The target is the protein component of bacterial ribonuclease P, the enzyme that trims the 5′ leader from precursor tRNA.

Target sequence: MLPKANRLQKEKEFERIFNAGRWGGGAFISLKYAKNEDGGRAKIGFMVGSKVAKSAVKRNAVKRKMREVVRLLNKKGKILGGLDIIFIAKPEILGKTYHEIEEDIKFALHKAKILK

The starting binder is a nanobody (VHH): QVQLVESGGGLVQAGGSLRLSCGASGTFSYILDTGWYRQASGKQRELVASIYGDISITYADSVKGRFTISRDNAKNTVYLQMNSLKPEDTAVYYCKAELFRGLELYDYWGQGTQVTVSS

In silico complex, binder last:
């Protein structure tokens, strides 16, 4: 699990990022990101829609893989602070390995200049 | 409380065109997946066209090249331009939105709009 300080939790935080943020992404991951208001730690959220899988079990499995990739990147200090980020799975993510997901997340973050 | 309202259905001759609109109102953070489904009498509801995120568009094989889906995020509206209509396109067309309010995922459907294509 991500540390609590790095979790997006409030509905207004999601609304702000979607309204004011910028799009980025890779082959099967999208991201929406915006400057946070206090310049503090990155707050991070994950979204997996039913287009990816109708089963909540399968959607949660995808979400867990994405979260673990990001958790390890965050632990290594690789995610730039001062931004809040929402990761969104595309349907093409279904069936991808942990390594493939890791590489696409790193690509998306690097392209957005969020990866240190 | 989210509401989806379809408009633009009606009766049209084969070969004609219609444009469907679906407006979303209420409180929500983001519409993740939105699109159009249809149900002909006696058949199951089927996907016609959808937009997932702002980047992934899917069409049913039966409508490719004839129908175009688009969305206007500023108006929270999704459109279906239907050209070269055939009698087989006759159905009730439903708008669907899958959206997030915070961390929770919600599905909403419109009431449906009838499209009838006369031969």
């Amino acid at each position: 699990m991500l540390p609590k300080a790095n979790r997006l939790q409030k509905e207004k935080e999601f609304e702000r990022i979607f309204n004011a943020g910028r799009w980025g992404g890779g082959a099967f991951i999208s991201l929406k990101y915006a400057k946070n208001e206090d310049g503090g730690r990155a707050k991070i959220g994950f979204m997996v829609g039913s287009k990816v899988a109708k089963s909540a079990v399968k959607r949660n499995a995808v979400k867990r893989k994405m979260r673990e990739v990001v958790r390890l990147l965050n632990k290594k200090g690789k995610i730039l602070g001062g931004l809040d980020i929402i990761f969104i799975a595309k349907p093409e993510i279904l069936g991808k390995t942990y390594h493939e997901i890791e590489e696409d997340i790193k690509f998306a973050l690097h392209k957005a200049k969020i990866l240190k | 409380q989210v509401q989806l309202v379809e408009s633009g259905g009606g009766l049209v001759q084969a070969g004609g065109s219609l444009r469907l609109s679906c407006g979303a109102s209420g409180t929500f953070s983001y519409i993740l997946d939105t699109g159009w489904y249809r149900q002909a009498s006696g058949k199951q509801r089927e996907l016609v066209a959808s937009i997932y995120g702002d980047i992934s568009i899917t069409y049913a094989d039966s409508v490719k090249g004839r129908f175009t889906i688009s969305r206007d995020n500023a108006k929270n509206t999704v459109y279906l331009q239907m050209n070269s209509l055939k009698p087989e396109d006759t159905a009730v067309y439903y708008c669907k939105a899958e959206l997030f309010r915070g961390l929770e995922l919600y599905d909403y459907w419109g009431q449906g709009t009838q499209v009838t294509v006369s031969s």

The target site combines hydrophobic residues (Phe14, Phe18, Trp23, Met47, Ile88), the helical glutamates Glu11 and Glu15, and a stretch comprising Gly49, Ser50 and Lys51. Numbering is sequential along each chain and follows no antibody scheme. All structures and binding changes here are computational predictions, not experimental observations. Each candidate is made from the incumbent, the best design so far.

## Candidate 1: E98P

Glu98 in CDR3 hydrogen-bonds to target Ser50. In the prediction, E98P seems to hurt binding and is dropped. The variant cannot be placed reliably, so any explanation is tentative, but proline removes the carboxylate and may distort the loop's base.

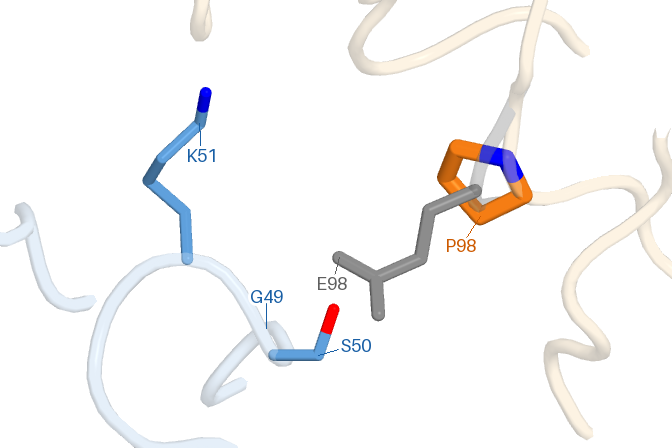
E98P laid onto the earlier pose, with the old side chain gray, the new one orange, and target Gly49, Ser50 and Lys51 blue. Only one of the repeated predictions is pictured each time, with dashes for its possible hydrogen bonds; the text follows the consensus of the predictions, so the two can differ.

## Candidate 2: G102R

Gly102 in CDR3 only grazes target Glu11. Computed against the incumbent, G102R is strongly positive for binding and is carried forward. Arg102 and its neighbour Leu103 both gain backbone hydrogen bonds to Glu11, and binder Phe100 now rests against target Phe18. No salt bridge appears, so the benefit may come from replacing a flexible glycine and settling the loop against the helix.

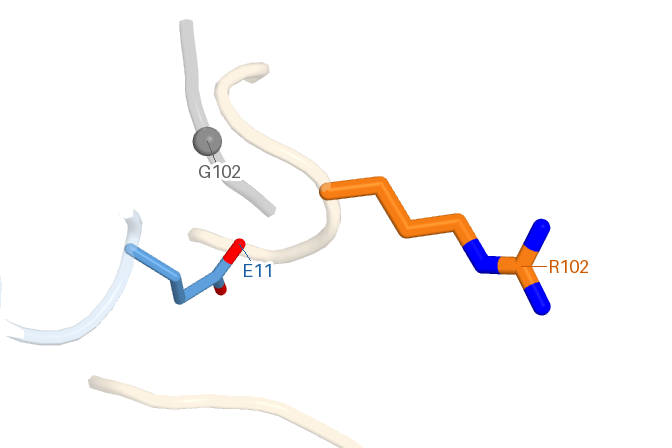
G102R beside target Glu11, with the old binder laid onto the new pose.

## Candidate 3: L32I

Leu32 in CDR1 lies against target Trp23 and Ile88. Compared with the incumbent, the binder carrying L32I shows a gain in predicted affinity and takes its place. Ile32 contacts target Phe18, binder Ser29 switches its hydrogen bond from target Glu11 to Glu15, and binder Tyr52 meets target Lys90. Binder Asp54 loses its hydrogen bond to Trp23, and binder Leu103 leaves target Gln9. Branching closer to the backbone may fit this aromatic patch better.

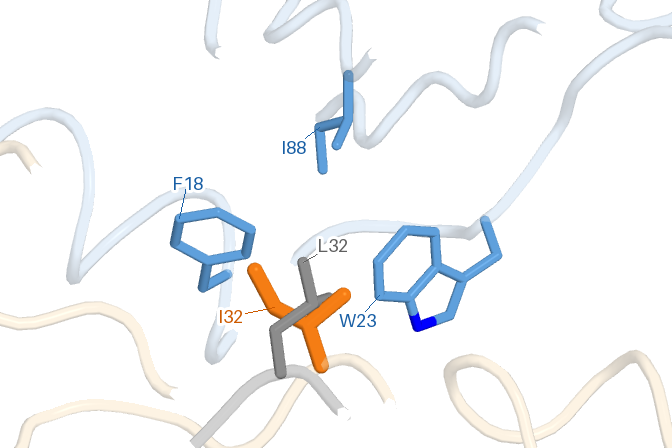
L32I with target Phe18, Trp23 and Ile88.

## Candidate 4: E104R

Glu104 in CDR3 makes marginal contact with target Met47. Here E104R keeps predicted binding steady and is not adopted. Arginine is just as peripheral, which probably explains why reversing the charge matters so little.

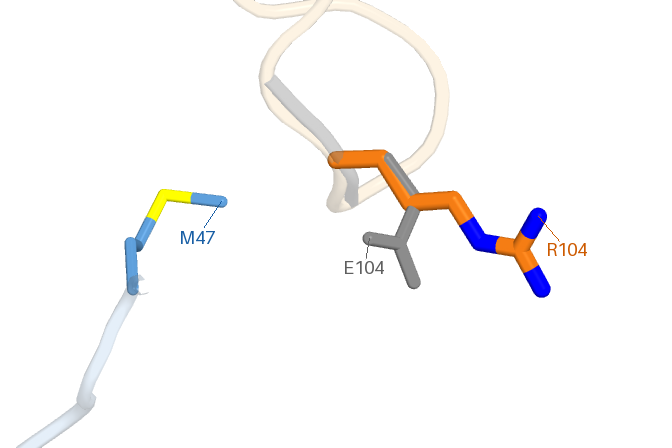
E104R near target Met47.

## Candidate 5: D33W

Asp33 in CDR1 forms a salt bridge with target Lys51. As modelled, D33W seems to hurt binding badly, and the incumbent stands. Tryptophan leans on Lys51 but cannot pair with its charge, and binder Tyr52 loses contact with target Trp23. Bulk appears to be a poor substitute for the ion pair.

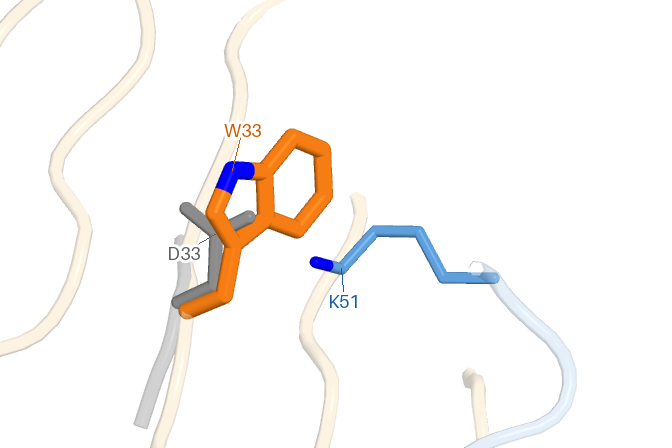
D33W beside target Lys51.

## Candidate 6: I55L

Ile55 in CDR2 rests on target Trp23. The computed outcome for I55L is negative for binding, so isoleucine stays. Leu55 finds no lasting partner, binder Tyr52 also leaves Trp23, and binder Ser29 releases target Glu15. New contacts from binder Ile32 to target Ile88, and from Tyr52 to target Lys51 and Pro91, apparently fail to compensate.

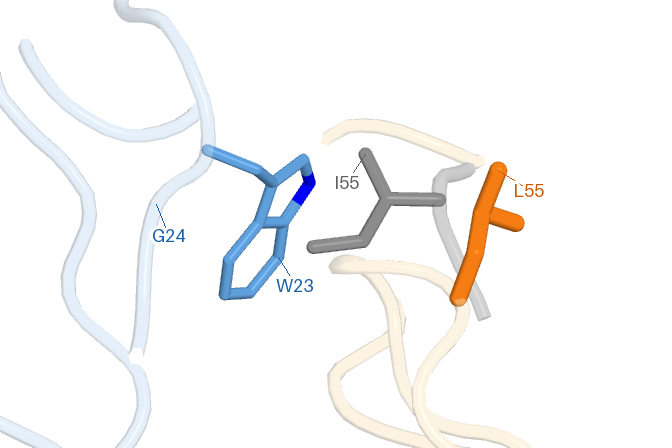
I55L with target Trp23 and Gly24.

## Candidate 7: L105W

Leu105 in CDR3 sits against target Met47 and Gly49. Relative to the incumbent, the L105W binder shows a large loss of predicted affinity and is discarded. Its placement is too uncertain to assign contacts. Possibly the indole is too large for a spot so close to the target backbone.

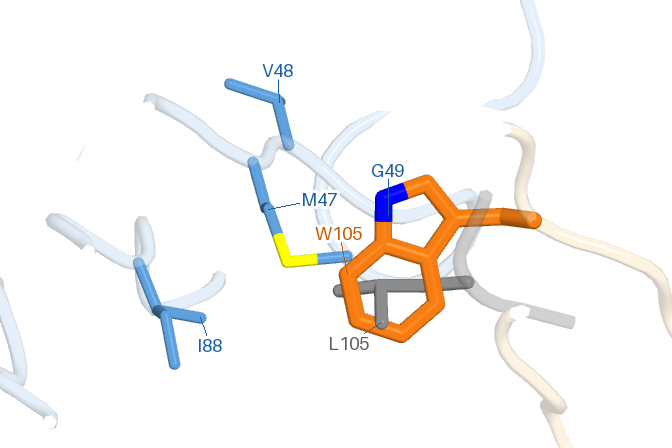
L105W with target Met47, Val48, Gly49 and Ile88.

## Candidate 8: D54L

Asp54 in CDR2 contacts target Trp23. Here D54L lowers predicted binding and is set aside. Leucine only brushes the ring, although binder Ser29 regains a hydrogen bond to target Glu11. A short polar residue may suit this loop better than a hydrophobic one with little to bury against.

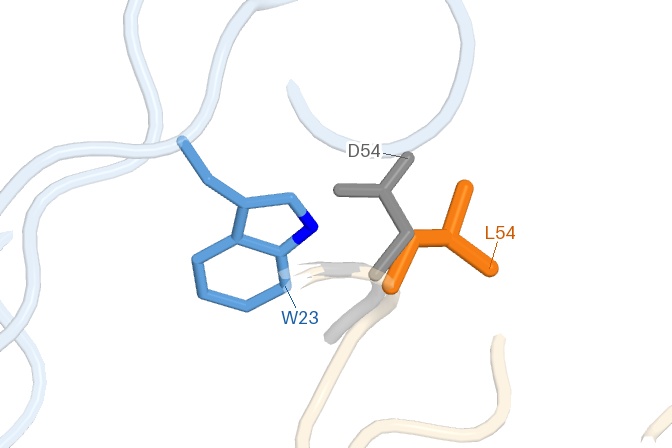
D54L near target Trp23.

## Candidate 9: L103A

Leu103 in CDR3 nestles against target Glu11 and Phe14. In the model, L103A seems to weaken binding severely, so leucine is retained. Alanine scarcely reaches target Glu11 and Met47, and the Phe14 contact disappears. A methyl group is probably too small to cover that hydrophobic surface.

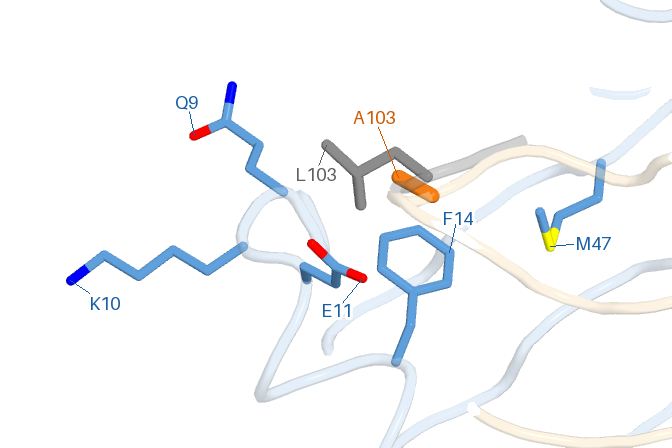
L103A with target Gln9, Lys10, Glu11, Phe14 and Met47.

## Candidate 10: Y30D

Tyr30 in CDR1 contacts target Phe18 and Trp23 and hydrogen-bonds to the latter. Computed against the incumbent, Y30D comes out negative for binding and is dropped. Asp30 makes a backbone hydrogen bond to target Asn19 and a salt bridge with target Lys32, while target Glu15 trades binder Ser29 for Phe100. The new polar contacts seem not to repay the lost aromatic packing.

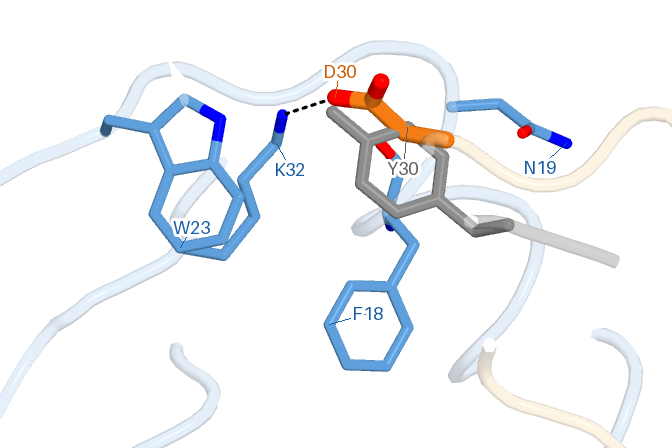
Y30D with target Phe18, Asn19, Trp23 and Lys32.

## Candidate 11: I32Q

Ile32 in CDR1 touches target Phe18. Compared with the incumbent, the I32Q binder shows a steep fall in predicted affinity, and isoleucine remains. Glutamine lies against target Trp23 instead, and binder Phe100 picks up target Glu15. A polar amide is likely costly to bury where leucine and isoleucine offer hydrocarbon.

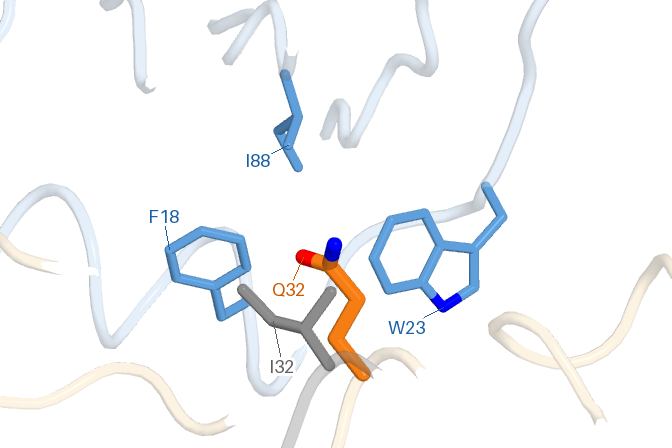
I32Q with target Phe18, Trp23 and Ile88.

## Candidate 12: Y30K

Binder Tyr30 still spans target Phe18 and Trp23, with its hydrogen bond to Trp23. Here Y30K sharply lowers predicted binding and is rejected. Lysine only skims target Asn19, while binder Phe100 again meets target Glu15. Like aspartate, lysine gives up the ring, but it gains no salt bridge, which may explain the larger penalty.

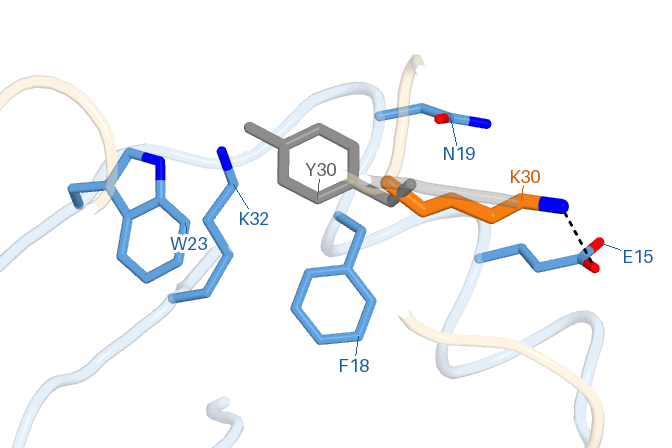
Y30K with target Glu15, Phe18, Asn19, Trp23 and Lys32.

## Candidate 13: Y106D

Tyr106 in CDR3 has no persistent contact with the target. In the prediction, Y106D seems to help binding, and this candidate becomes the incumbent. Asp106 hydrogen-bonds to target Ser50, and binder Leu105 gains a backbone-to-backbone hydrogen bond with the same serine. The small acceptor plausibly anchors this part of the loop.

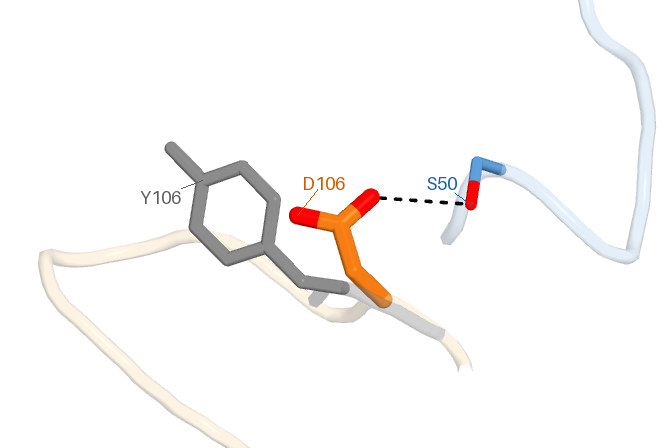
Y106D beside target Ser50.

## Candidate 14: I55Y

Ile55 in CDR2 leans on target Trp23. The computed outcome for I55Y is flat for binding, so the incumbent is unchanged. Tyrosine keeps the Trp23 contact, and binder Asp54 also settles against that ring. Since leucine loses the contact and fares worse, reaching Trp23 may matter more than side-chain size.

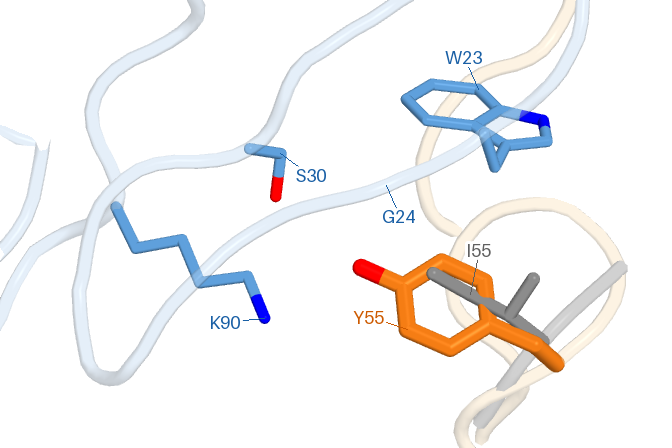
I55Y with target Trp23, Gly24, Ser30 and Lys90.

## Candidate 15: D54P

In this incumbent, Asp54 of CDR2 only grazes target Trp23. The binder carrying D54P shows a loss of predicted affinity and is not kept. Proline makes fuller contact with Trp23, so the contacts do not explain the result. Both proline and leucine remove a polar group that may support the loop's shape.

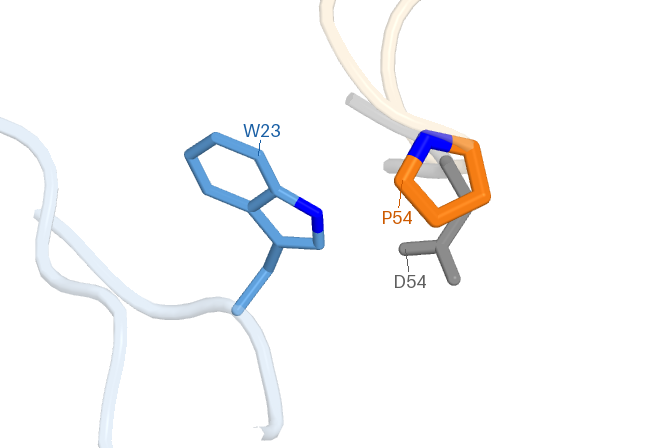
D54P near target Trp23.

## Candidate 16: D107K

Asp107 in CDR3 lies against target Lys51. Here D107K greatly lowers predicted binding, and aspartate stays. Lys107 still contacts Lys51, so the likely cause is repulsion between two positive charges where opposite charges previously met.

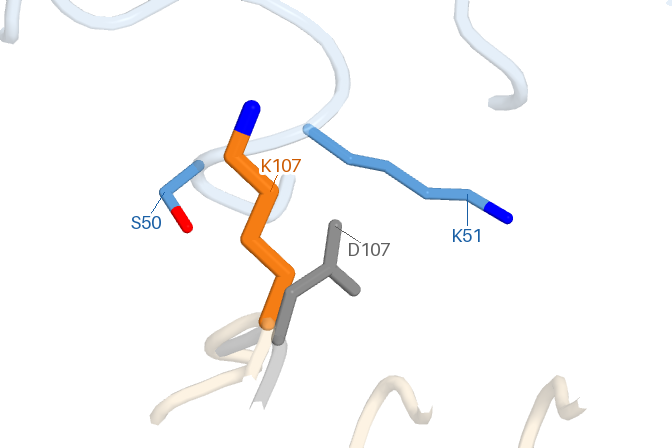
D107K with target Ser50 and Lys51.

## The resulting design

The best design is candidate 13, which carries G102R, L32I and Y106D. It is predicted to bind far better than the starting nanobody, and its interface is modelled with confidence.

Final sequence: QVQLVESGGGLVQAGGSLRLSCGASGTFSYIIDTGWYRQASGKQRELVASIYGDISITYADSVKGRFTISRDNAKNTVYLQMNSLKPEDTAVYYCKAELFRRLELDDYWGQGTQVTVSS

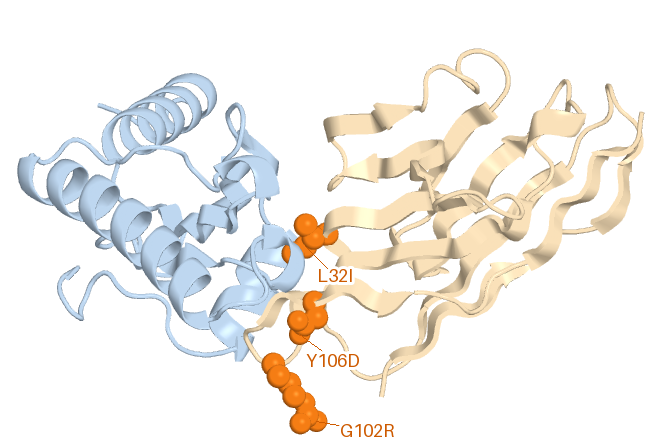
The final complex, with the target pale blue, the binder pale orange, and side chains that differ from the start as orange spheres.

The predictions favor hydrophobic cover for the target's aromatic residues. Over target Phe18 and Trp23, that means tyrosine at binder position 30 and isoleucine at 32, with isoleucine or tyrosine at 55 reaching Trp23. In CDR3, Leu103 covers target Phe14, and Leu105 fits against target Met47 and Gly49. Binder Ser29, Tyr52 and Phe100 also form part of the interface, though no candidate tests them.

Around this patch, the predictions favor arginine over glycine at 102, with a backbone hydrogen bond to target Glu11, and aspartate at 106 for target Ser50. Target Lys51 is best met by acidic residues: binder Asp33 and Glu98 form salt bridges with it, and Asp107 lies alongside.

The predictions disfavor charged residues at binder position 30, glutamine at 32, leucine at 55, shortening at 103, tryptophan at 33 or 105, proline at 98, leucine or proline at 54, and a positive charge at 107. Position 104 tolerates either charge.